# Mutating a nanobody against an XkdX family protein

The surface covered by this nanobody lay on a small XkdX family protein from Bacillales. It spanned two helical stretches and the C-terminal tail, offering acidic and aromatic side chains alongside exposed backbone. All structures and binding effects described here were computed, and none was tested experimentally.

Target sequence: MILGFRTSTYARDIYLYGNRTFAQVPVEYTEPIKEYAANTFSDAQLLSALTNGWVTQQEYDDTLAYKAV

Starting nanobody: DVQLVESGGGLVQPGGSLRLSCAASGFISSLKYMGWFRQAPGKEREFIGAIGTFTGFTYYAVSEKGRFTISRDNSKNTLYLQMNSLRPEDTAVYYCAAIDTPAGRSNPNYYNYWGQGTLVTVSS

A model of the two together, with the target as the first chain:
Amino acid sequence: MILGFRTSTYARDIYLYGNRTFAQVPVEYTEPIKEYAANTFSDAQLLSALTNGWVTQQEYDDTLAYKAV
Amino acid sequence: DVQLVESGGGLVQPGGSLRLSCAASGFISSLKYMGWFRQAPGKEREFIGAIGTFTGFTYYAVSEKGRFTISRDNSKNTLYLQMNSLRPEDTAVYYCAAIDTPAGRSNPNYYNYWGQGTLVTVSS
Repeated sequence: MILGFRTSTYARDIYLYGNRTFAQVPVEYTEPIKEYAANTFSDAQLLSALTNGWVTQQEYDDTLAYKAV
Repeated sequence: DVQLVESGGGLVQPGGSLRLSCAASGFISSLKYMGWFRQAPGKEREFIGAIGTFTGFTYYAVSEKGRFTISRDNSKNTLYLQMNSLRPEDTAVYYCAAIDTPAGRSNPNYYNYWGQGTLVTVSS
């Protein structure tokens, strides 16, 4: 069961704080985190996470796919 | 491997309301979005909105300014479209659809699975 508050907490930790990685979250949260981040964080925040090394290029690219309508 | 079946269409007077249902079955765990489209005679399929299957976020076409609401009952694998304040120009065949990629949620060419459609007629 995917819990919304866990999704948002993980997404902030990964993209905003850099104190948790995708490898450190349950696998079922991987896609919800990406969708949440794409809808919630600015392009600058997402790019900053990539630049800081908090997410991989593939994780960043997969997250941006959720913005393509 | 995914089956979608719409229901709830019919004849309604202007200003009325309808609730459409879409029952999903089969291999649904990989779906990223479920959405609603409509097609009026002689027109292309038009995106109404979609729901993210993981987050429950709803996404609406700009033209659907609050008259339509998308929801999903995960226990029944059923997608709903609540349509209020219906107008004659809402007359169309309404389609439920699903997509297994994160990109293209508003583009009918990206949707892999489609229901048969349900006719909604808005007329006095």

Residues are numbered sequentially along each chain, without an antibody scheme. At the start, the binder's CDR1 and CDR2 loops met target E31, P32, E35, Y36 and N39, while CDR3 met target A65, Y66, A68 and V69. Each mutant was made from the best design up to that point, called the parent sequence.

## 1. F54D, F57L and A103S

In CDR2, F54 rested against target E31 and P32, and F57 against target Y36 and N39. In CDR3, A103 grazed target A65 and A68. Relative to the parent sequence, the three mutations seemed to strongly disfavor complex formation in the model. No reliable pose emerged. Losing aromatic surface and placing a carboxylate near E31 were plausible causes, but could not be separated.

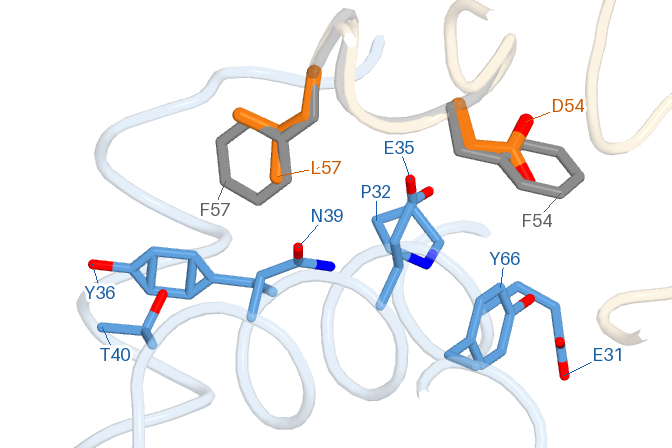
F54D and F57L are overlaid on the parent's pose near target E31, P32, Y36 and N39, with old side chains gray, new ones orange and target residues blue. The close-ups each come from a single predicted structure, whose polar contacts are dashed; the discussion ignores those that don't recur across predictions.

## 2. R105N

R105 in CDR3 hydrogen-bonded to the backbone of target Y66 and leaned on V69. Carrying R105N, the binder was predicted to be greatly impaired in binding, and its placement became uncertain. Asparagine can donate hydrogen bonds, but was probably too short to reproduce arginine's contacts.

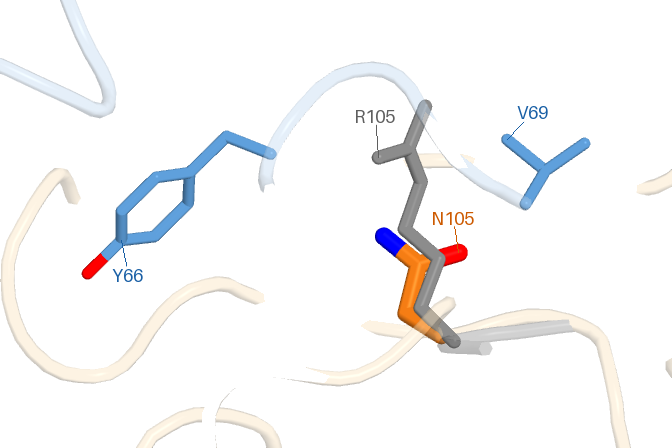
R105N is overlaid on the parent's pose beside target Y66 and V69.

## 3. Y33K, F57W and R105K

Y33 in CDR1 brushed target E35 and Y66, while binder F57 covered target Y36 and N39, and binder R105 engaged target Y66 and V69. I'd call this combination a heavy loser for predicted binding. It gave no dependable structure to inspect. Keeping a ring at position 57 and a positive charge at 105 was not enough, although no single mutation could be blamed.

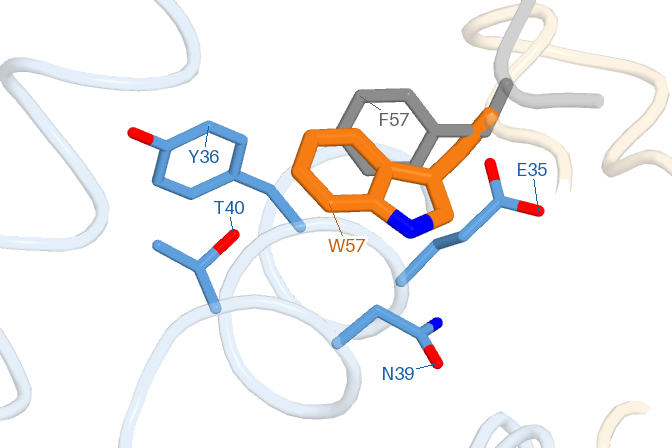
F57W is shown with target E35, Y36, N39 and T40.

## 4. Y33N, Y59L and G104S

Binder Y33 lay lightly against target E35 and Y66. Y59 in CDR2 hydrogen-bonded to target E35 and N39, and G104 in CDR3 shared a backbone hydrogen bond with target A68. Introducing the three mutations brought a steep decline in predicted binding, with no settled pose. Leucine lacks tyrosine's hydrogen-bonding hydroxyl, which may have contributed.

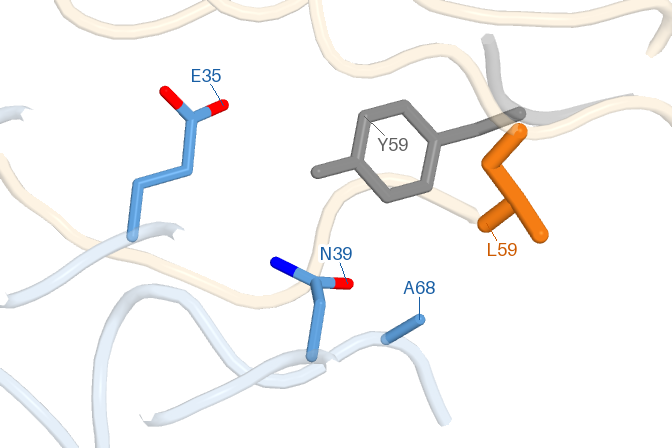
Y59L is shown with target E35, N39 and A68.

## 5. F57Y

This mutation added a hydroxyl to the CDR2 ring that lay against target Y36 and N39. Relative to the parent sequence, F57Y was predicted to disfavor complex formation. The mutant could not be placed reliably. The site may have had little room for a longer side chain with a polar tip.

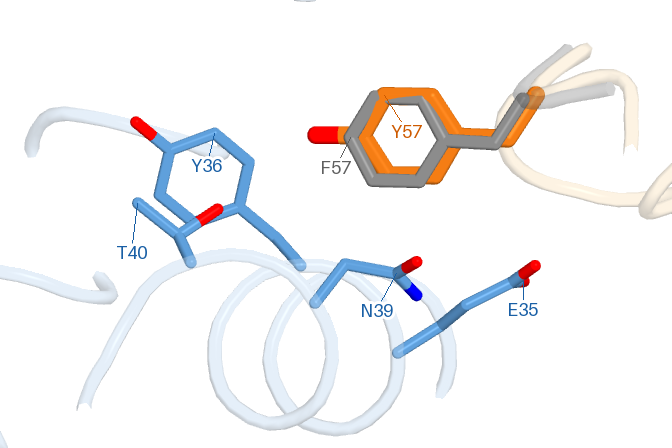
F57Y is shown beside target E35, Y36, N39 and T40.

## 6. F57S

Here a small polar side chain replaced the same ring over target Y36 and N39. Carrying F57S, the binder was severely impaired in computed binding, and its pose was unresolved. Together with the tyrosine result, this suggested that the site suited a nonpolar ring of phenylalanine's size.

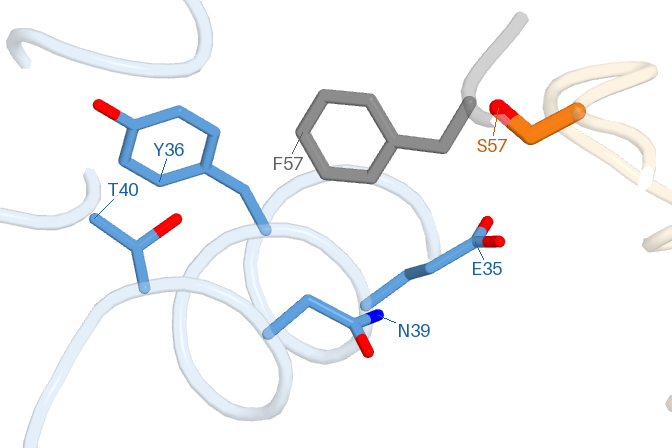
F57S is shown near target E35, Y36, N39 and T40.

## 7. Y33F

This mutation removed the hydroxyl from the CDR1 tyrosine that skimmed target E35 and Y66. I'd call Y33F a predicted winner for binding the target, and it entered the parent sequence. F33 settled against target Y66, although binder Y59 lost its packing against target N39. A hydroxyl is costly to bury without a good partner, so its removal may have let the aromatic rings meet more closely.

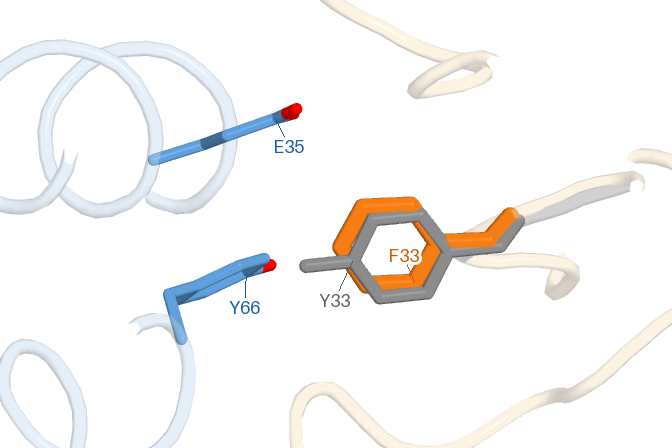
Y33F is shown with target E35 and Y66.

## 8. I28T, I99L and S106R

Neither I28 in CDR1 nor I99 in CDR3 made lasting contact with the target. S106 in CDR3 touched target V69 and hydrogen-bonded to its backbone. Introducing these mutations gave an improvement in modeled binding, and all three were carried forward.

R106 lay against V69 with a backbone-to-backbone hydrogen bond, while T28 and L99 still made no steady contact. Elsewhere, binder F57 gained packing against target E35, and binder Y59 regained packing and hydrogen bonding with target N39. Arginine may have suited the negative charge at the target's C-terminus, or the other mutations may have adjusted the loops. None could be credited alone.

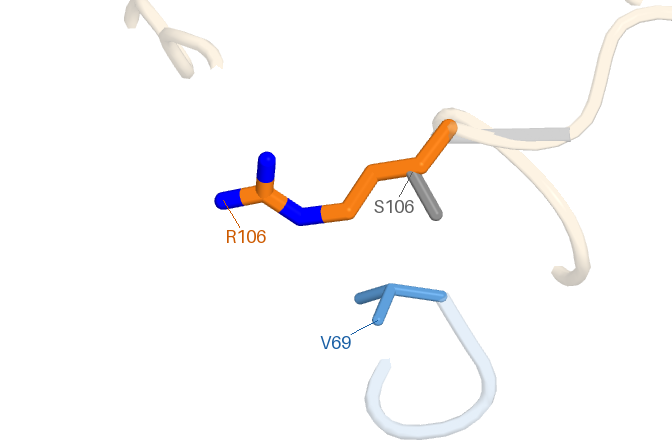
S106R is shown beside target V69.

## 9. P102V

P102 in CDR3 nestled against target A65 and Y66. Relative to the parent sequence, P102V seemed to sharply disfavor the modeled complex. No trustworthy pose remained. Valine is also nonpolar, so the loss hinted that proline's shape or its restraint of the backbone mattered.

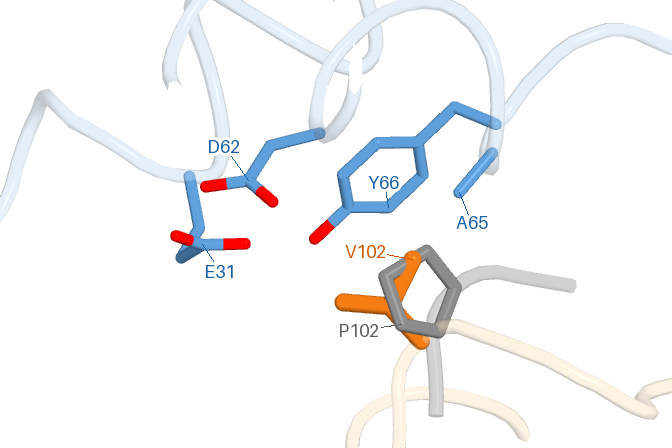
P102V is shown among target E31, D62, A65 and Y66.

## 10. G104S

Binder G104, whose backbone bonded to that of target A68, was now mutated alone. Carrying G104S, the binder was expected to be far weaker in binding than the parent sequence. Its contacts could not be assigned. Even a backbone bond can depend on residue identity, and glycine probably allowed a close approach or loop shape that serine hindered.

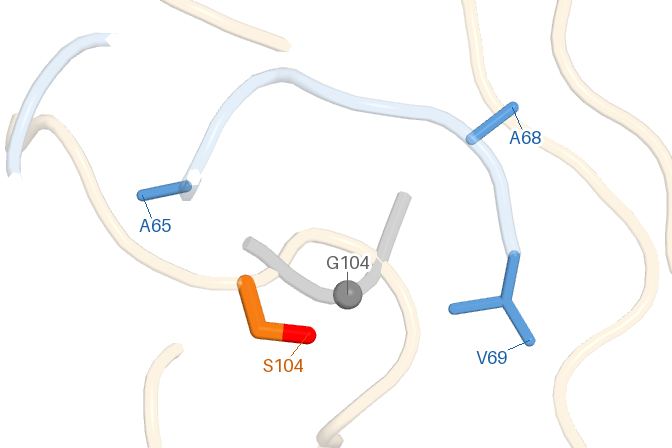
G104S is shown with target A65, A68 and V69.

## 11. A103R, R105Y and R106T

Within CDR3, A103 now rested on target A65. R105 and R106 bonded to the backbones of target Y66 and V69, respectively, and both touched V69. I'd call this set a major loser for computed binding. The model found no convincing arrangement. Crowding at position 103 or the loss of either arginine could have disturbed the loop's fit.

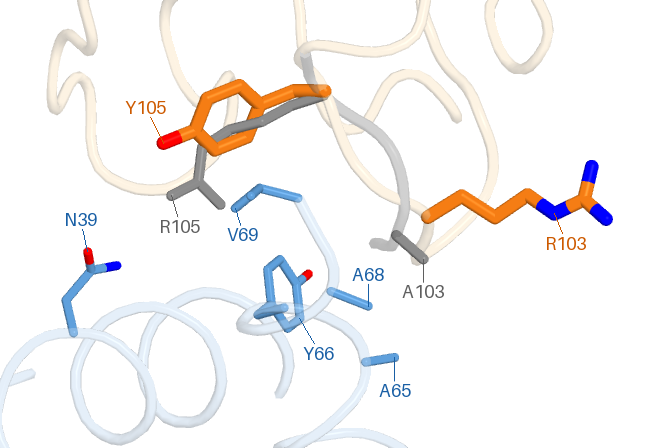
R105Y and A103R are overlaid on the parent's pose near target A65, Y66, A68 and V69.

## 12. G104D

Aspartate replaced the CDR3 glycine paired with the backbone of target A68. Introducing G104D produced a large decline in predicted binding and left the pose undefined. Since neutral serine had also fared badly, simply adding a side chain was a likelier explanation than charge alone.

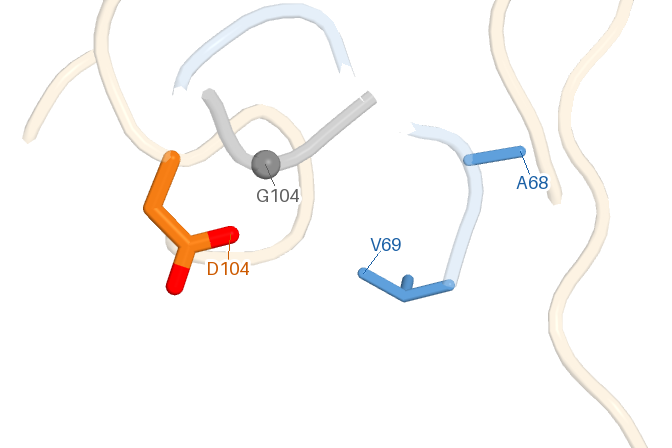
G104D is shown beside target A68 and V69.

## 13. F54N, Y59T and R106I

Binder F54 covered target E31 and P32, binder Y59 bonded to target E35 and N39, and binder R106 held target V69. Relative to the parent sequence, these mutations were predicted to heavily disfavor complex formation. No clear pose resulted. The shorter CDR2 side chains may have failed to reach the helix, though R106I could also have contributed.

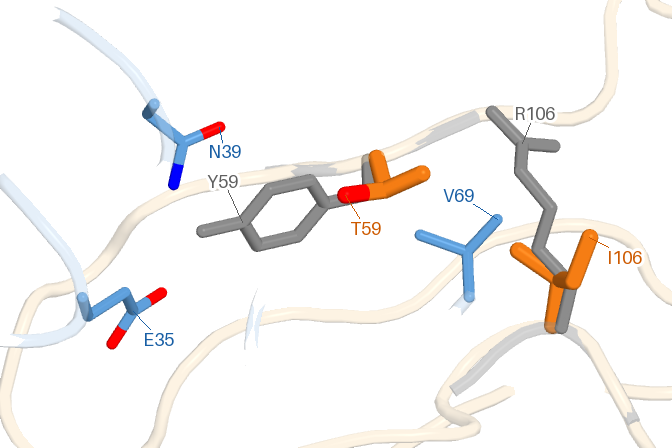
Y59T and R106I are overlaid on the parent's pose near target E35, N39 and V69.

## 14. F54Y, P102G and R106D

The replaced binder residues spanned the site: F54 at target E31 and P32, P102 at target A65 and Y66, and R106 at target V69. Carrying all three mutations, the binder was greatly impaired in modeled binding and had no reliable placement. An added hydroxyl, a looser CDR3 and a negative charge near the target's C-terminus were all possible causes.

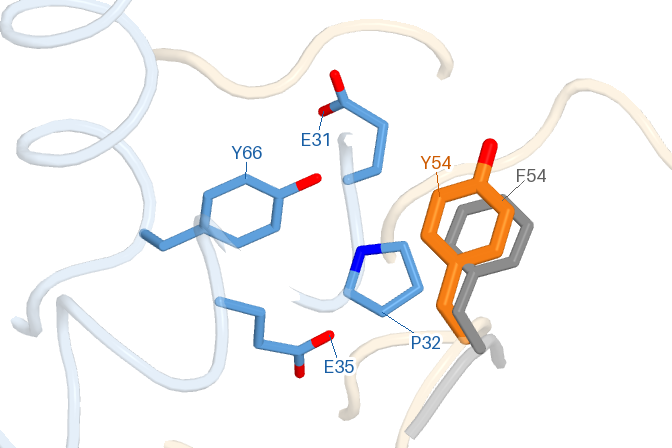
F54Y is shown with target E31, P32, E35 and Y66.

## 15. F33H

In the parent sequence, F33 in CDR1 lay against both E35 and Y66 of the target. I'd call F33H a predicted loser for binding. H33 kept contact with Y66 and formed a hydrogen bond to E35, but binder R105 lost its packing against target V69. The new bond may not have repaid the cost of burying a polar ring, consistent with phenylalanine's advantage over tyrosine.

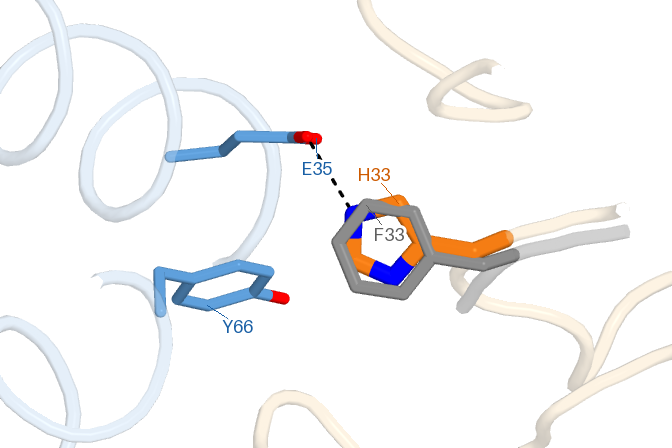
F33H is shown beside target E35 and Y66.

## 16. K32Y

K32 in CDR1 lay along target E31. Introducing K32Y gave an improvement in predicted binding, and the mutation was kept. Y32 preserved the E31 contact and also reached target Y66. Its broad ring probably offered more through packing than lysine had through its charge.

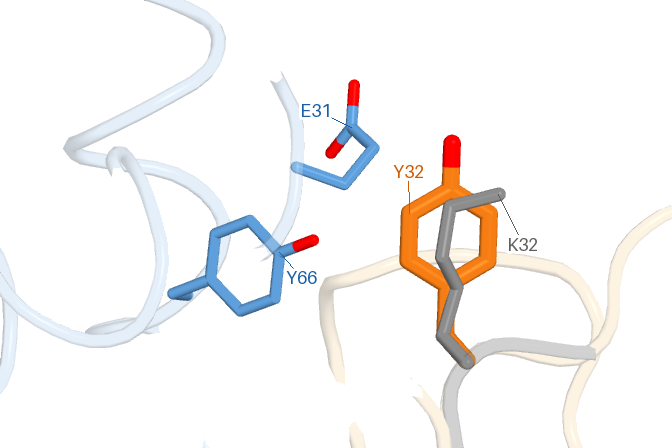
K32Y is shown with target E31 and Y66.

## What the predictions favor

The best design carried I28T, K32Y, Y33F, I99L and S106R. It was predicted to bind far better than the starting nanobody, although its interface was modeled with only moderate confidence.

Final nanobody: DVQLVESGGGLVQPGGSLRLSCAASGFTSSLYFMGWFRQAPGKEREFIGAIGTFTGFTYYAVSEKGRFTISRDNSKNTLYLQMNSLRPEDTAVYYCAALDTPAGRRNPNYYNYWGQGTLVTVSS

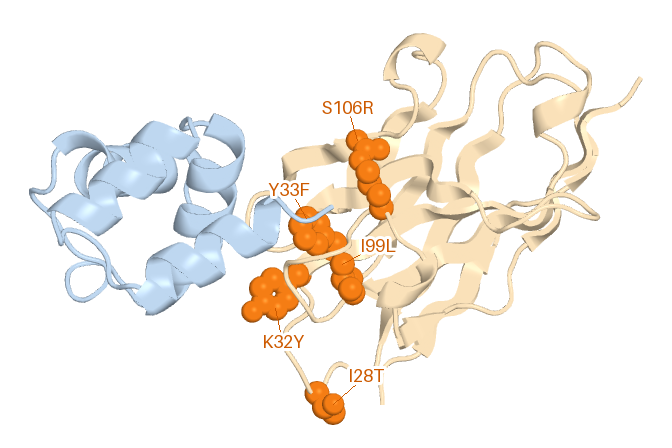
The final complex is shown with the target pale blue, the binder pale orange and side chains that differ from the start as orange spheres.

Against the target's helices, the predictions favored aromatic side chains. In CDR1, these were Y32 against target E31 and Y66, and nonpolar F33 against target E35 and Y66. In CDR2, phenylalanine was preferred at position 57, over target E35, Y36 and N39. Binder F54 added packing, while binder T55 and Y59 supplied hydrogen bonds to target E35, with Y59 also reaching N39. The evidence for these three was thinner, since none was mutated alone.

Toward the target's tail, the predictions favored a CDR3 that gripped exposed backbone, with rigid proline at 102, glycine at 104 and a long arginine at 105. Binder R106 also bonded to the tail, but its benefit was never isolated.

The changes to avoid in the binder were polar replacements at 33 or 57, a side chain at 104, and the loss of P102 or R105. Aromatic packing around target Y66, with the CDR3 backbone bonds preserved, was the best-supported route to stronger predicted binding.